The target is a DUF538 domain-containing protein from Embryophyta, possibly just one domain of it.

Target sequence: MAEKQGAIVKKGHEEGLKMATSLLEEFGLPLGLLPLANVIEVGFVRATGYMWIMQEKKVEHDFKMISKLVGYSCDINGYIEKKRIKKLSGVKAKEFMMWPPVSEIKVDEAAPGKIHFKSLAGITKTFPVEAFALGQ

Starting antibody Fv, numbered sequentially along each chain: VH: QVKLQQSGAEFVKAGASVKLSCKTSGYNFLRHDIHWVKQSPGQGLEWIGEIIPGVGMANYNQKFKGKATLTVDKSSSTAYMHLNSLTSEDSAVYYCTSYYENDFSWGQGTTVTVSS VL: DIELTQSPLSLPVSLGDQASISCTSSQSLLLDGGDSSLHWYLQKPGQSPKLLIYTVSKRASGVPDRFSGSGSGTDFTLKISRVEAADLGIYFCSQLSFGPITFGGGTKLEIK

This is the structural model for those sequences.
């Protein structure tokens, strides 16, 4: 509740998805990073970078270029900044028999063709940014 | 049946390099990462890194950055590991392994023996 | 990196004995949802490692029920209720989800 103070909020799928995509573009993140299906609401607090996304159902998305399955919960939140989302909640990447949560996503500043996923446990995995382009 | 077939034993001098191979069959090579594991006498198992075959991008254990380079040849469904600047500490059995259908398929291992 | 410490390093047994192997993690292996990322492998003489137990207590396909795993957080145990000749070899614990993949140092199960 306090984290949402002063937020811009868009409701419904079309407006919510448009806002989420605009945020990714503004902050230099790949536009297919958050493949949302049934958005209820997207909120953003410009002063802090706090962002949240509510969707009707969980989404599991196969990023085919890299063959990685990523889960997106009904409630996603985090802090978005230039080329980075930190303190991320509601995103899990399948690893073997487990679904470790993703805590941070960052486009590499020195090599902007690379994107890094950090799990809650501290693992950093690197992928090509192209794997997360819109429509992937 | 998933199969990972590794190249034969290597007997090399310190300072040399070696390239190990891991040929896969029985599953879709492009859909499953290949992991490499070192087994040293008395030290057990160490994860070296992984490679994503579809894009050829590898992720390394920091300990092995600069020592190991992982590559793939998509047309032959084969993964490779290049080890440079070999020392006696690199003498070990090296395995490739891949996760498929809730299990790990392992190669038979390649023994590398480094002499002074 | 997460360190996994196994004990004992060597476990001599007679066939038919019960065996117990310990694995202690330097950090908790608990993920959201209550699962712990702790797995067991058996390497028989002259063979590559093979998955035995995953997610603490679940047996891999074809693993007999005389093998059981237990534990939580940082402390884990593998038990073999009646050791058979086919069970001899080196047992490794492993974690697959917290930093680089790491393995315990191994426990050699061998005949007295």
């Amino acid at each position: 509740m306090a984290e949402k103070q002063g937020a811009i909020v868009k409701k419904g799928h079309e407006e919510g998805l448009k806002m989420a995509t605009s945020l990714l573009e503004e902050f230099g993140l790949p536009l297919g990073l958050l493949p949302l299906a049934n958005v209820i609401e997207v909120g953003f607090v410009r002063a802090t970078g706090y962002m949240w996304i509510m969707q009707e159902k969980k989404v599991e998305h196969d990023f085919k270029m890299i063959s990685k399955l990523v889960g997106y919960s009904c409630d996603i939140n985090g802090y978005i900044e230039k080329k980075r989302i930190k303190k991320l909640s509601g995103v899990k990447a399948k690893e073997f028999m487990m679904w470790p949560p993703v805590s941070e996503i960052k486009v590499d500043e020195a090599a902007p063709g690379k994107i890094h996923f950090k799990s809650l446990a501290g693992i950093t995995k690197t992928f090509p940014v192209e794997a997360f382009a819109l429509g992937q | 049946q998933v199969k990972l077939q590794q190249s034969g034993a290597e007997f090399v001098k310190a300072g040399a390099s070696v390239k190990l191979s891991c040929k896969t069959s029985g599953y879709n090579f492009l859909r499953h990462d290949i992991h490499w594991v070192k087994q040293s006498p008395g030290q057990g198992l160490e994860w070296i890194g992984e490679i994503i075959p579809g894009v050829g991008m590898a992720n390394y254990n920091q300990k092995f950055k600069g020592k190991a380079t992982l590559t793939v040849d998509k047309s032959s469904s084969t993964a490779y590991m290049h080890l440079n600047s070999l020392t006696s500490e690199d003498s070990a059995v090296y395995y490739c392994t891949s996760y498929y259908e809730n299990d790990f398929s392992w190669g038979q291992g390649t023994t590398v023996t480094v002499s002074s | 990196d997460i360190e996994l410490t196994q004990s004992p390093l060597s476990l001599p047994v007679s066939l038919g004995d019960q065996a117990s192997i310990s694995c202690t993690s330097s950090q908790s292996l608990l993920l959201d949802g209550g699962d712990s990322s702790l797995h067991w492998y058996l390497q028989k003489p002259g063979q590559s490692p093979k998955l035995l137990i995953y997610t603490v207590s679940k047996r891999a396909s074809g693993v007999p029920d005389r093998f059981s795993g237990s534990g939580s957080g940082t402390d884990f145990t593998l038990k073999i209720s009646r050791v058979e000749a086919a069970d001899l070899g080196i047992y490794f614990c492993s974690q697959l989800s917290f930093g680089p993949i790491t393995f315990g140092g191994g426990t050699k199960l061998e005949i007295k």

Every structure and outcome here is a computer model's view of the interface, and none is a lab result.

## VH D103T

The VH D103T mutation does not alter predicted affinity for the target. Neither Asp103 nor Thr103 in CDR-H3 holds a steady contact, so the lost charge has no obvious partner to miss it. VH Asn59 stops packing on target Lys125 at no apparent cost, and the starting design stays.

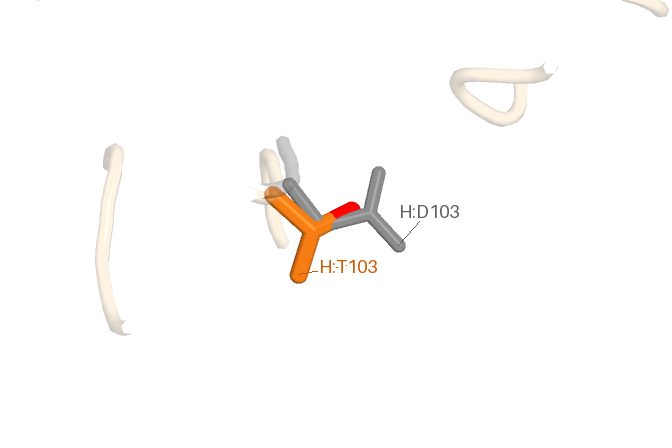
VH D103T, with no target residue near enough to draw; close-ups show the old side chain in gray, the new one in orange and target residues in blue. Throughout, dashed lines are the polar contacts of just the one model drawn; only those that persist from model to model count as bonds in the text.

## VH D33F

Mutant VH D33F, modelled against the target, shows a loss in affinity. Asp33 in CDR-H1 forms a salt bridge with target Lys68. Phenylalanine packs on Ser67 and Lys68 but cannot pair with the lysine's charge, which probably explains the drop. Nearby, VH Arg31 rearranges its hydrogen bonds and VH Ile52 loses touch with Lys68. Asp33 stays.

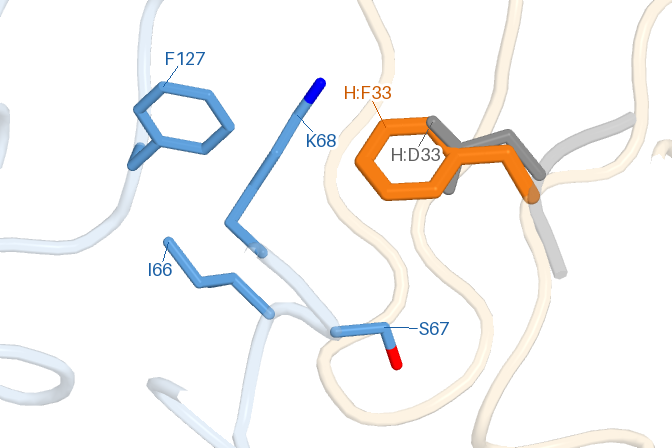
VH D33F beside target Ile66, Ser67, Lys68 and Phe127.

## VL G33N

Introduce VL G33N and you get an improvement in predicted binding. Neither residue at this CDR-L1 position touches the target steadily, but VL His39 now packs on target Met98 and VL Leu96 on Met97. Asparagine is less flexible than glycine and may settle the loop, though that is only an inference. This becomes the best design so far.

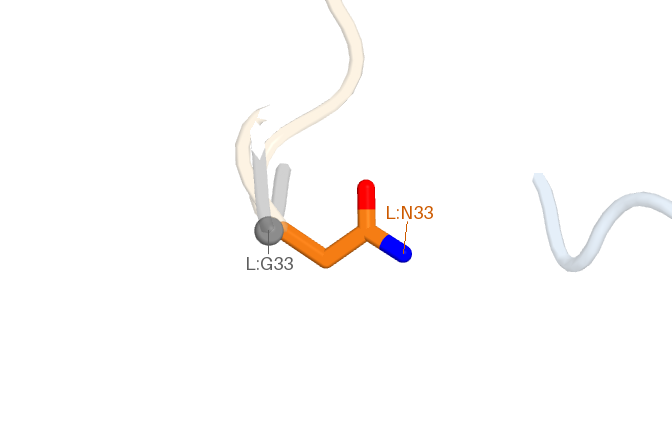
VL G33N, with no target residue close enough to show.

## VH E50Y/VL G99M

The thing to know about VH E50Y/VL G99M is that it greatly weakens the predicted interaction. Before the change, VH Glu50 in CDR-H2 makes a salt bridge with target Lys125, and VL Gly99 in CDR-L3 just brushes Ala121 and Ile123. The mutant cannot be placed reliably on the target, so there are no new contacts to read. Losing the charge pair, adding bulk at either site, or both could be responsible. Both mutations are dropped.

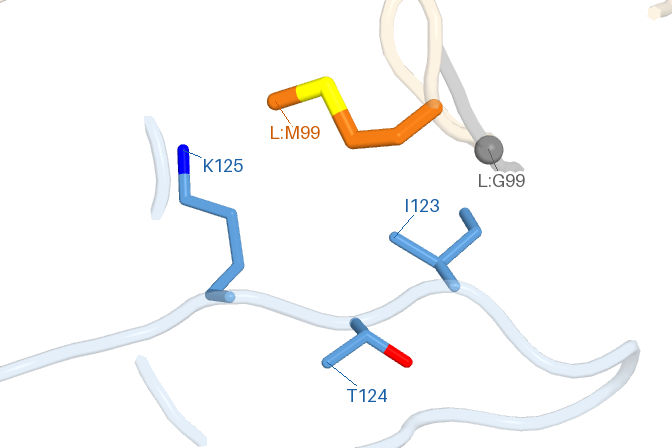
VL G99M near target Ile123, Thr124 and Lys125.

## VH L30N

With VH L30N, the binder's modelled grip on the target stays as it was. This CDR-H1 position hydrogen-bonds to target Ser67 through its own backbone, which asparagine does just as leucine did. Leu30 is retained.

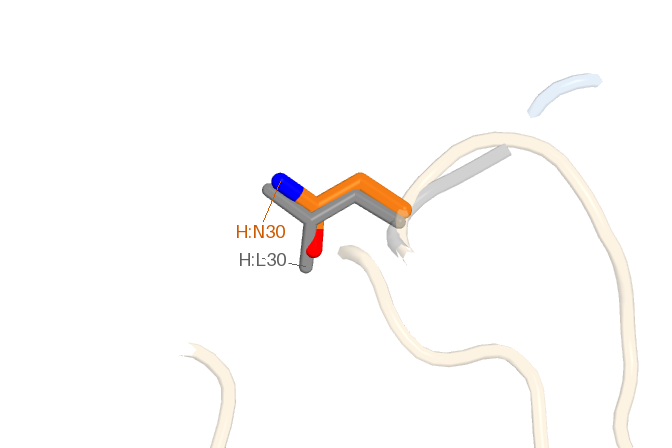
VH L30N, with no target residue within drawing range.

## VH G54N/VL Y54A

Together, VH G54N/VL Y54A increase predicted affinity. In CDR-H2, Gly54 only grazes target Met65, whereas the Asn54 amide can reach its backbone and form a hydrogen bond. In the VL framework, Ala54 still packs on target Met97, so that contact does not need the tyrosine ring. The VH Leu30 backbone bond to Ser67 disappears.

The new hydrogen bond is a plausible contributor, but neither mutation is tested alone, so the credit belongs to the pair. Both join VL G33N in the best design so far.

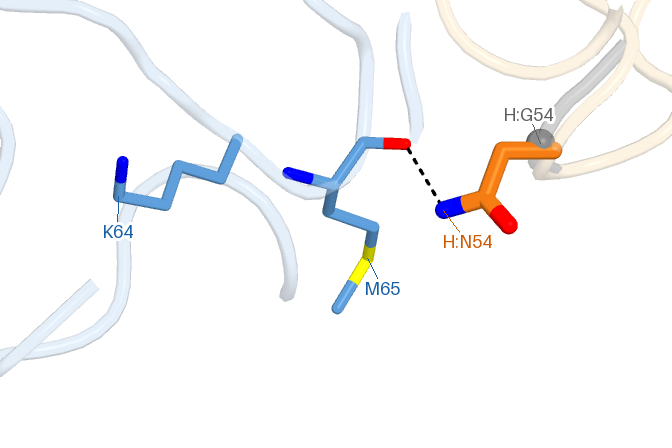
VH G54N alongside target Lys64 and Met65.

## VL L96A

Mutant VL L96A comes out with a loss in computed affinity. Leu96 in CDR-L3 lies against target Phe96, Met97 and Met98, while alanine reaches only Phe96. VL His39 also loses both methionines, and the salt bridge from VL Asp32 to target Lys92 breaks. A methyl group seems too small to fill this hydrophobic patch and support the neighbouring contacts. Leu96 stays.

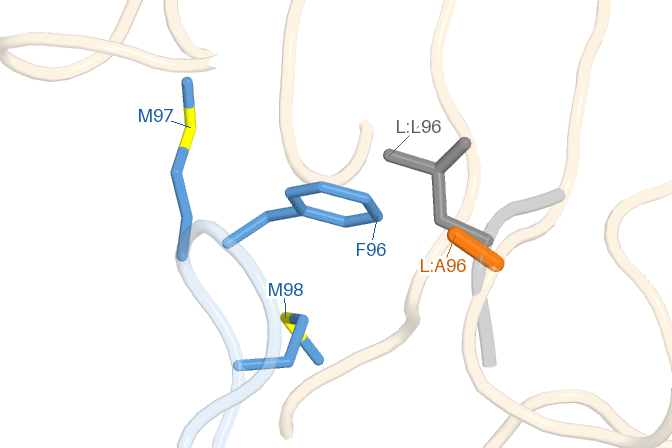
VL L96A facing target Phe96, Met97 and Met98.

## VH N54W

Put in VH N54W and predicted binding declines sharply. Tryptophan packs on target Lys64 and Met65 but gives up the asparagine's hydrogen bond to the Met65 backbone. Glycine is tolerated here without that bond, so the bulk of the indole may well be part of the problem. Asn54 is kept.

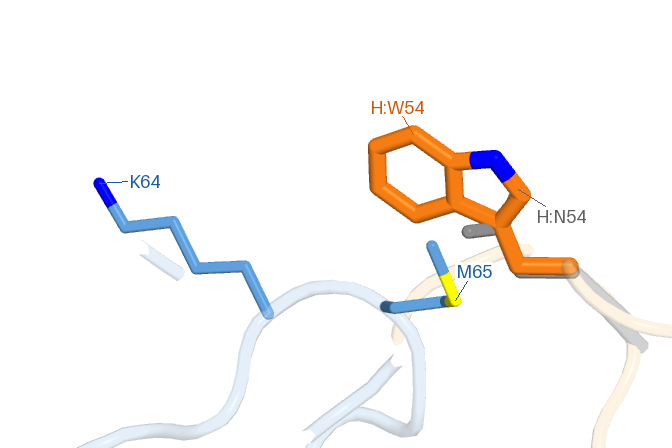
VH N54W next to target Lys64 and Met65.

## VH M57F/VL A60T

VH M57F/VL A60T leaves the predicted interaction essentially alone. Like methionine, VH Phe57 in CDR-H2 rests on target Thr126, Phe127 and Pro128, and it also reaches Lys114. VL Pro100 picks up Ile123, but VH Val55 loses Ile66 and Pro128, so gains and losses may cancel. VL position 60 in CDR-L2 has no steady contact either way. Neither mutation is carried forward.

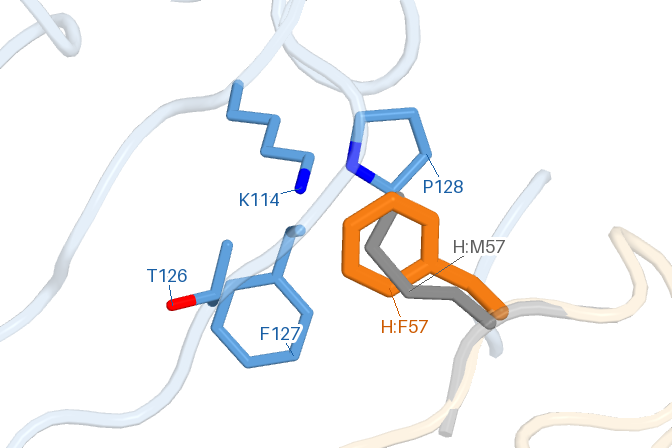
VH M57F with target Lys114, Thr126, Phe127 and Pro128.

## VH Y99F

After VH Y99F, the modelled hold on the target is unchanged. Either ring in CDR-H3 packs on target Phe96 and Met97, suggesting that the hydroxyl adds little in this pose. VL Leu96 slips off Met97 without evident penalty. Tyr99 remains.

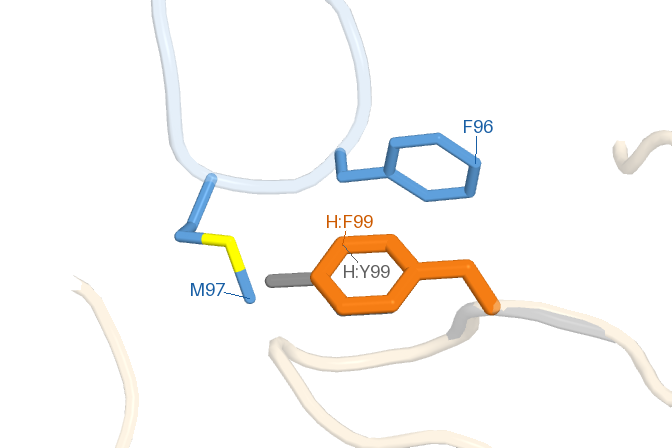
VH Y99F against target Phe96 and Met97.

## VH L30T

The VH L30T mutation has no real effect on predicted affinity. By now Leu30 makes only a glancing contact with target Ser67, and threonine does the same. As with asparagine earlier, the side chain here seems to matter little. The best design so far keeps leucine.

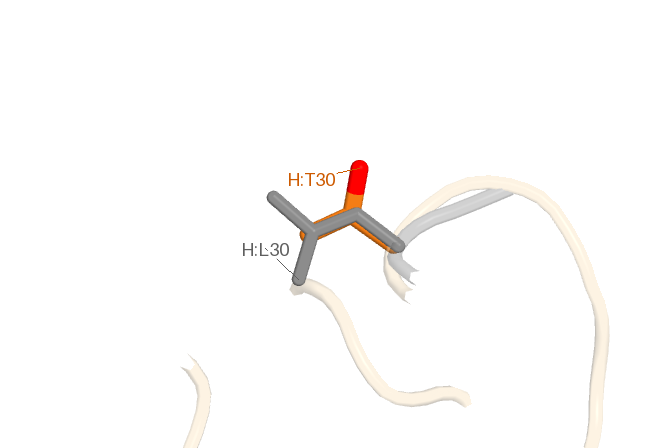
VH L30T, with no target residue near enough to appear.

## VH E50N/VL D32R

For mutant VH E50N/VL D32R, the prediction is a large loss in affinity. VH Asn50 makes no steady contact where glutamate paired with target Lys125. In CDR-L1, VL Asp32 had a salt bridge to Lys92 and packed on Pro101, while arginine merely skims Ser89. A new bond from VH Arg31 to the target Lys64 backbone does not rescue the mutant.

Removing acids from these lysines, and putting a positive charge near Lys92, is the likely cause, though the damage cannot be divided between the mutations. Both are discarded.

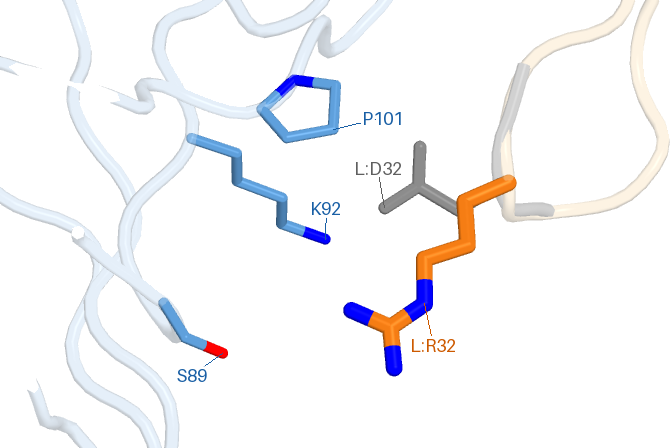
VL D32R near target Ser89, Lys92 and Pro101.

## VL L96I

Swap in VL L96I and you see no shift in predicted binding. Isoleucine keeps target Phe96 and Met98 but not Met97, and VH Asn59 regains Lys125. Set beside the alanine mutant, this suggests that hydrophobic bulk matters more here than exact branching. Leu96 stays.

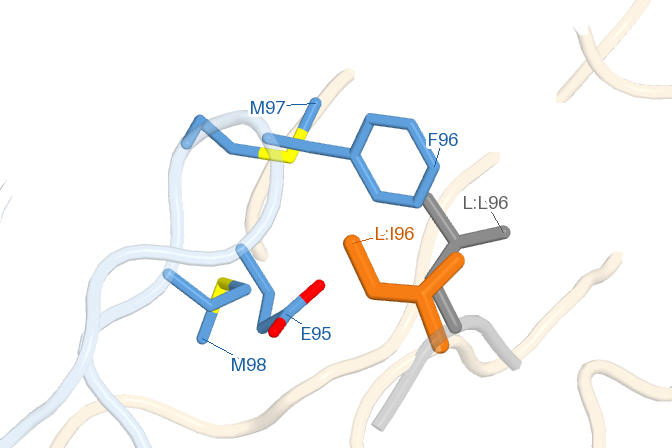
VL L96I among target Glu95, Phe96, Met97 and Met98.

## VL P100H

VL P100H strengthens the modelled interaction. Pro100 in CDR-L3 has no steady contact, whereas histidine packs on target Ile123 and hydrogen-bonds to the Thr124 backbone. An imidazole offers both a flat face and polar nitrogens, which suits a strand presenting a hydrophobic side chain beside available backbone.

The pose also shifts. VH Asp33 adds a salt bridge to target Lys125, and VH Tyr99 trades Met97 for packing on Glu95 and a hydrogen bond to the Phe96 backbone. VH His35 leaves Phe96, and VH Ile52 leaves Lys68. The gain may therefore reflect this repositioning as well as the histidine's own contacts. This is now the best design so far.

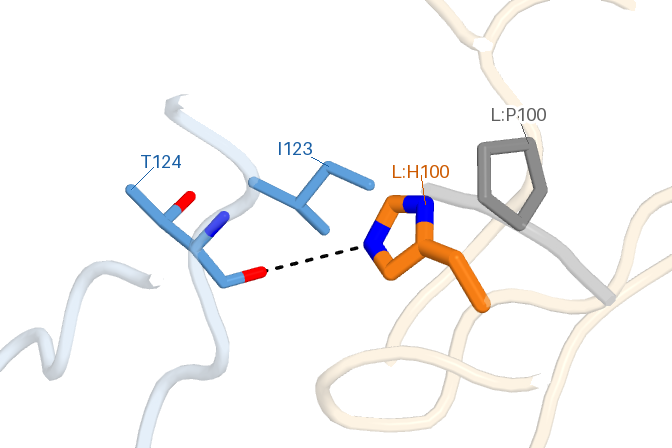
VL P100H beside target Ile123 and Thr124.

## VH D103N

With VH D103N, the predicted grip is neither tighter nor looser. Aspartate and asparagine both sit at the fringe of target Phe96, and, as with threonine, removing the charge makes little difference. Asp103 is retained.

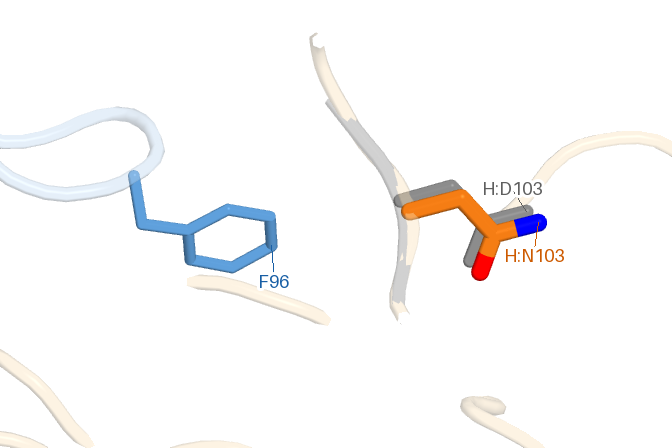
VH D103N near target Phe96.

## What the target wants

The best design overall carries VH G54N and VL G33N/Y54A/P100H. It is predicted to bind far better than the start, with a confidently modelled interface.

Final sequence: VH: QVKLQQSGAEFVKAGASVKLSCKTSGYNFLRHDIHWVKQSPGQGLEWIGEIIPNVGMANYNQKFKGKATLTVDKSSSTAYMHLNSLTSEDSAVYYCTSYYENDFSWGQGTTVTVSS VL: DIELTQSPLSLPVSLGDQASISCTSSQSLLLDNGDSSLHWYLQKPGQSPKLLIATVSKRASGVPDRFSGSGSGTDFTLKISRVEAADLGIYFCSQLSFGHITFGGGTKLEIK

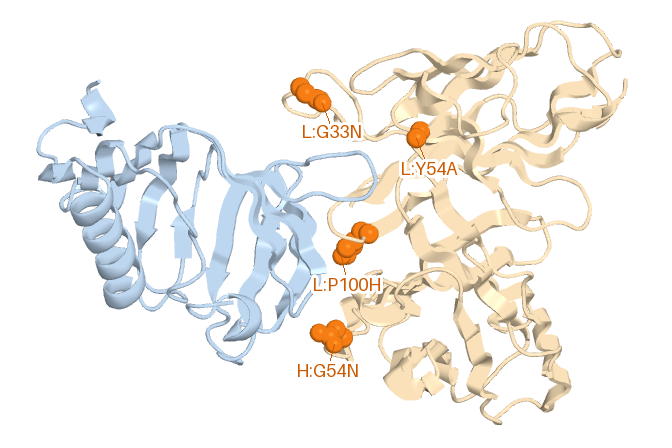
The whole final complex, with the target in pale blue, the binder in pale orange and side chains that differ from the start as orange spheres.

The predictions favor acids facing the target's lysines: VH Asp33 for Lys68 and Lys125, VH Glu50 for Lys125, and VL Asp32 for Lys92. Only Asp33 is tested alone. VH Arg31 supplies the opposite pairing with target Asp62.

They also favor hydrophobic cover for the target's Phe96–Met98 loop, with leucine or isoleucine at VL 96 and an aromatic ring at VH 99, although phenylalanine there is tested only before the pose shift. VH Ile52, Val55 and Met57 cover the patch around target Ile66, Phe127 and Pro128. VL Phe98, never mutated, packs broadly from target Pro100 to the Phe117–Ser119 strand.

Where target backbone is within reach, the favored design uses modest polar side chains: VH Asn54 at Met65 and VL His100 at Thr124. VL Asn33 appears to help indirectly, alanine suffices at VL 54, and VH 30 and 103 tolerate the substitutions tried.

The predictions argue against removing the lysine-facing acids, shrinking VL 96 to alanine or placing tryptophan at VH 54. Bulk at VL 99 is also suspect, though it is tried only alongside the loss of VH Glu50.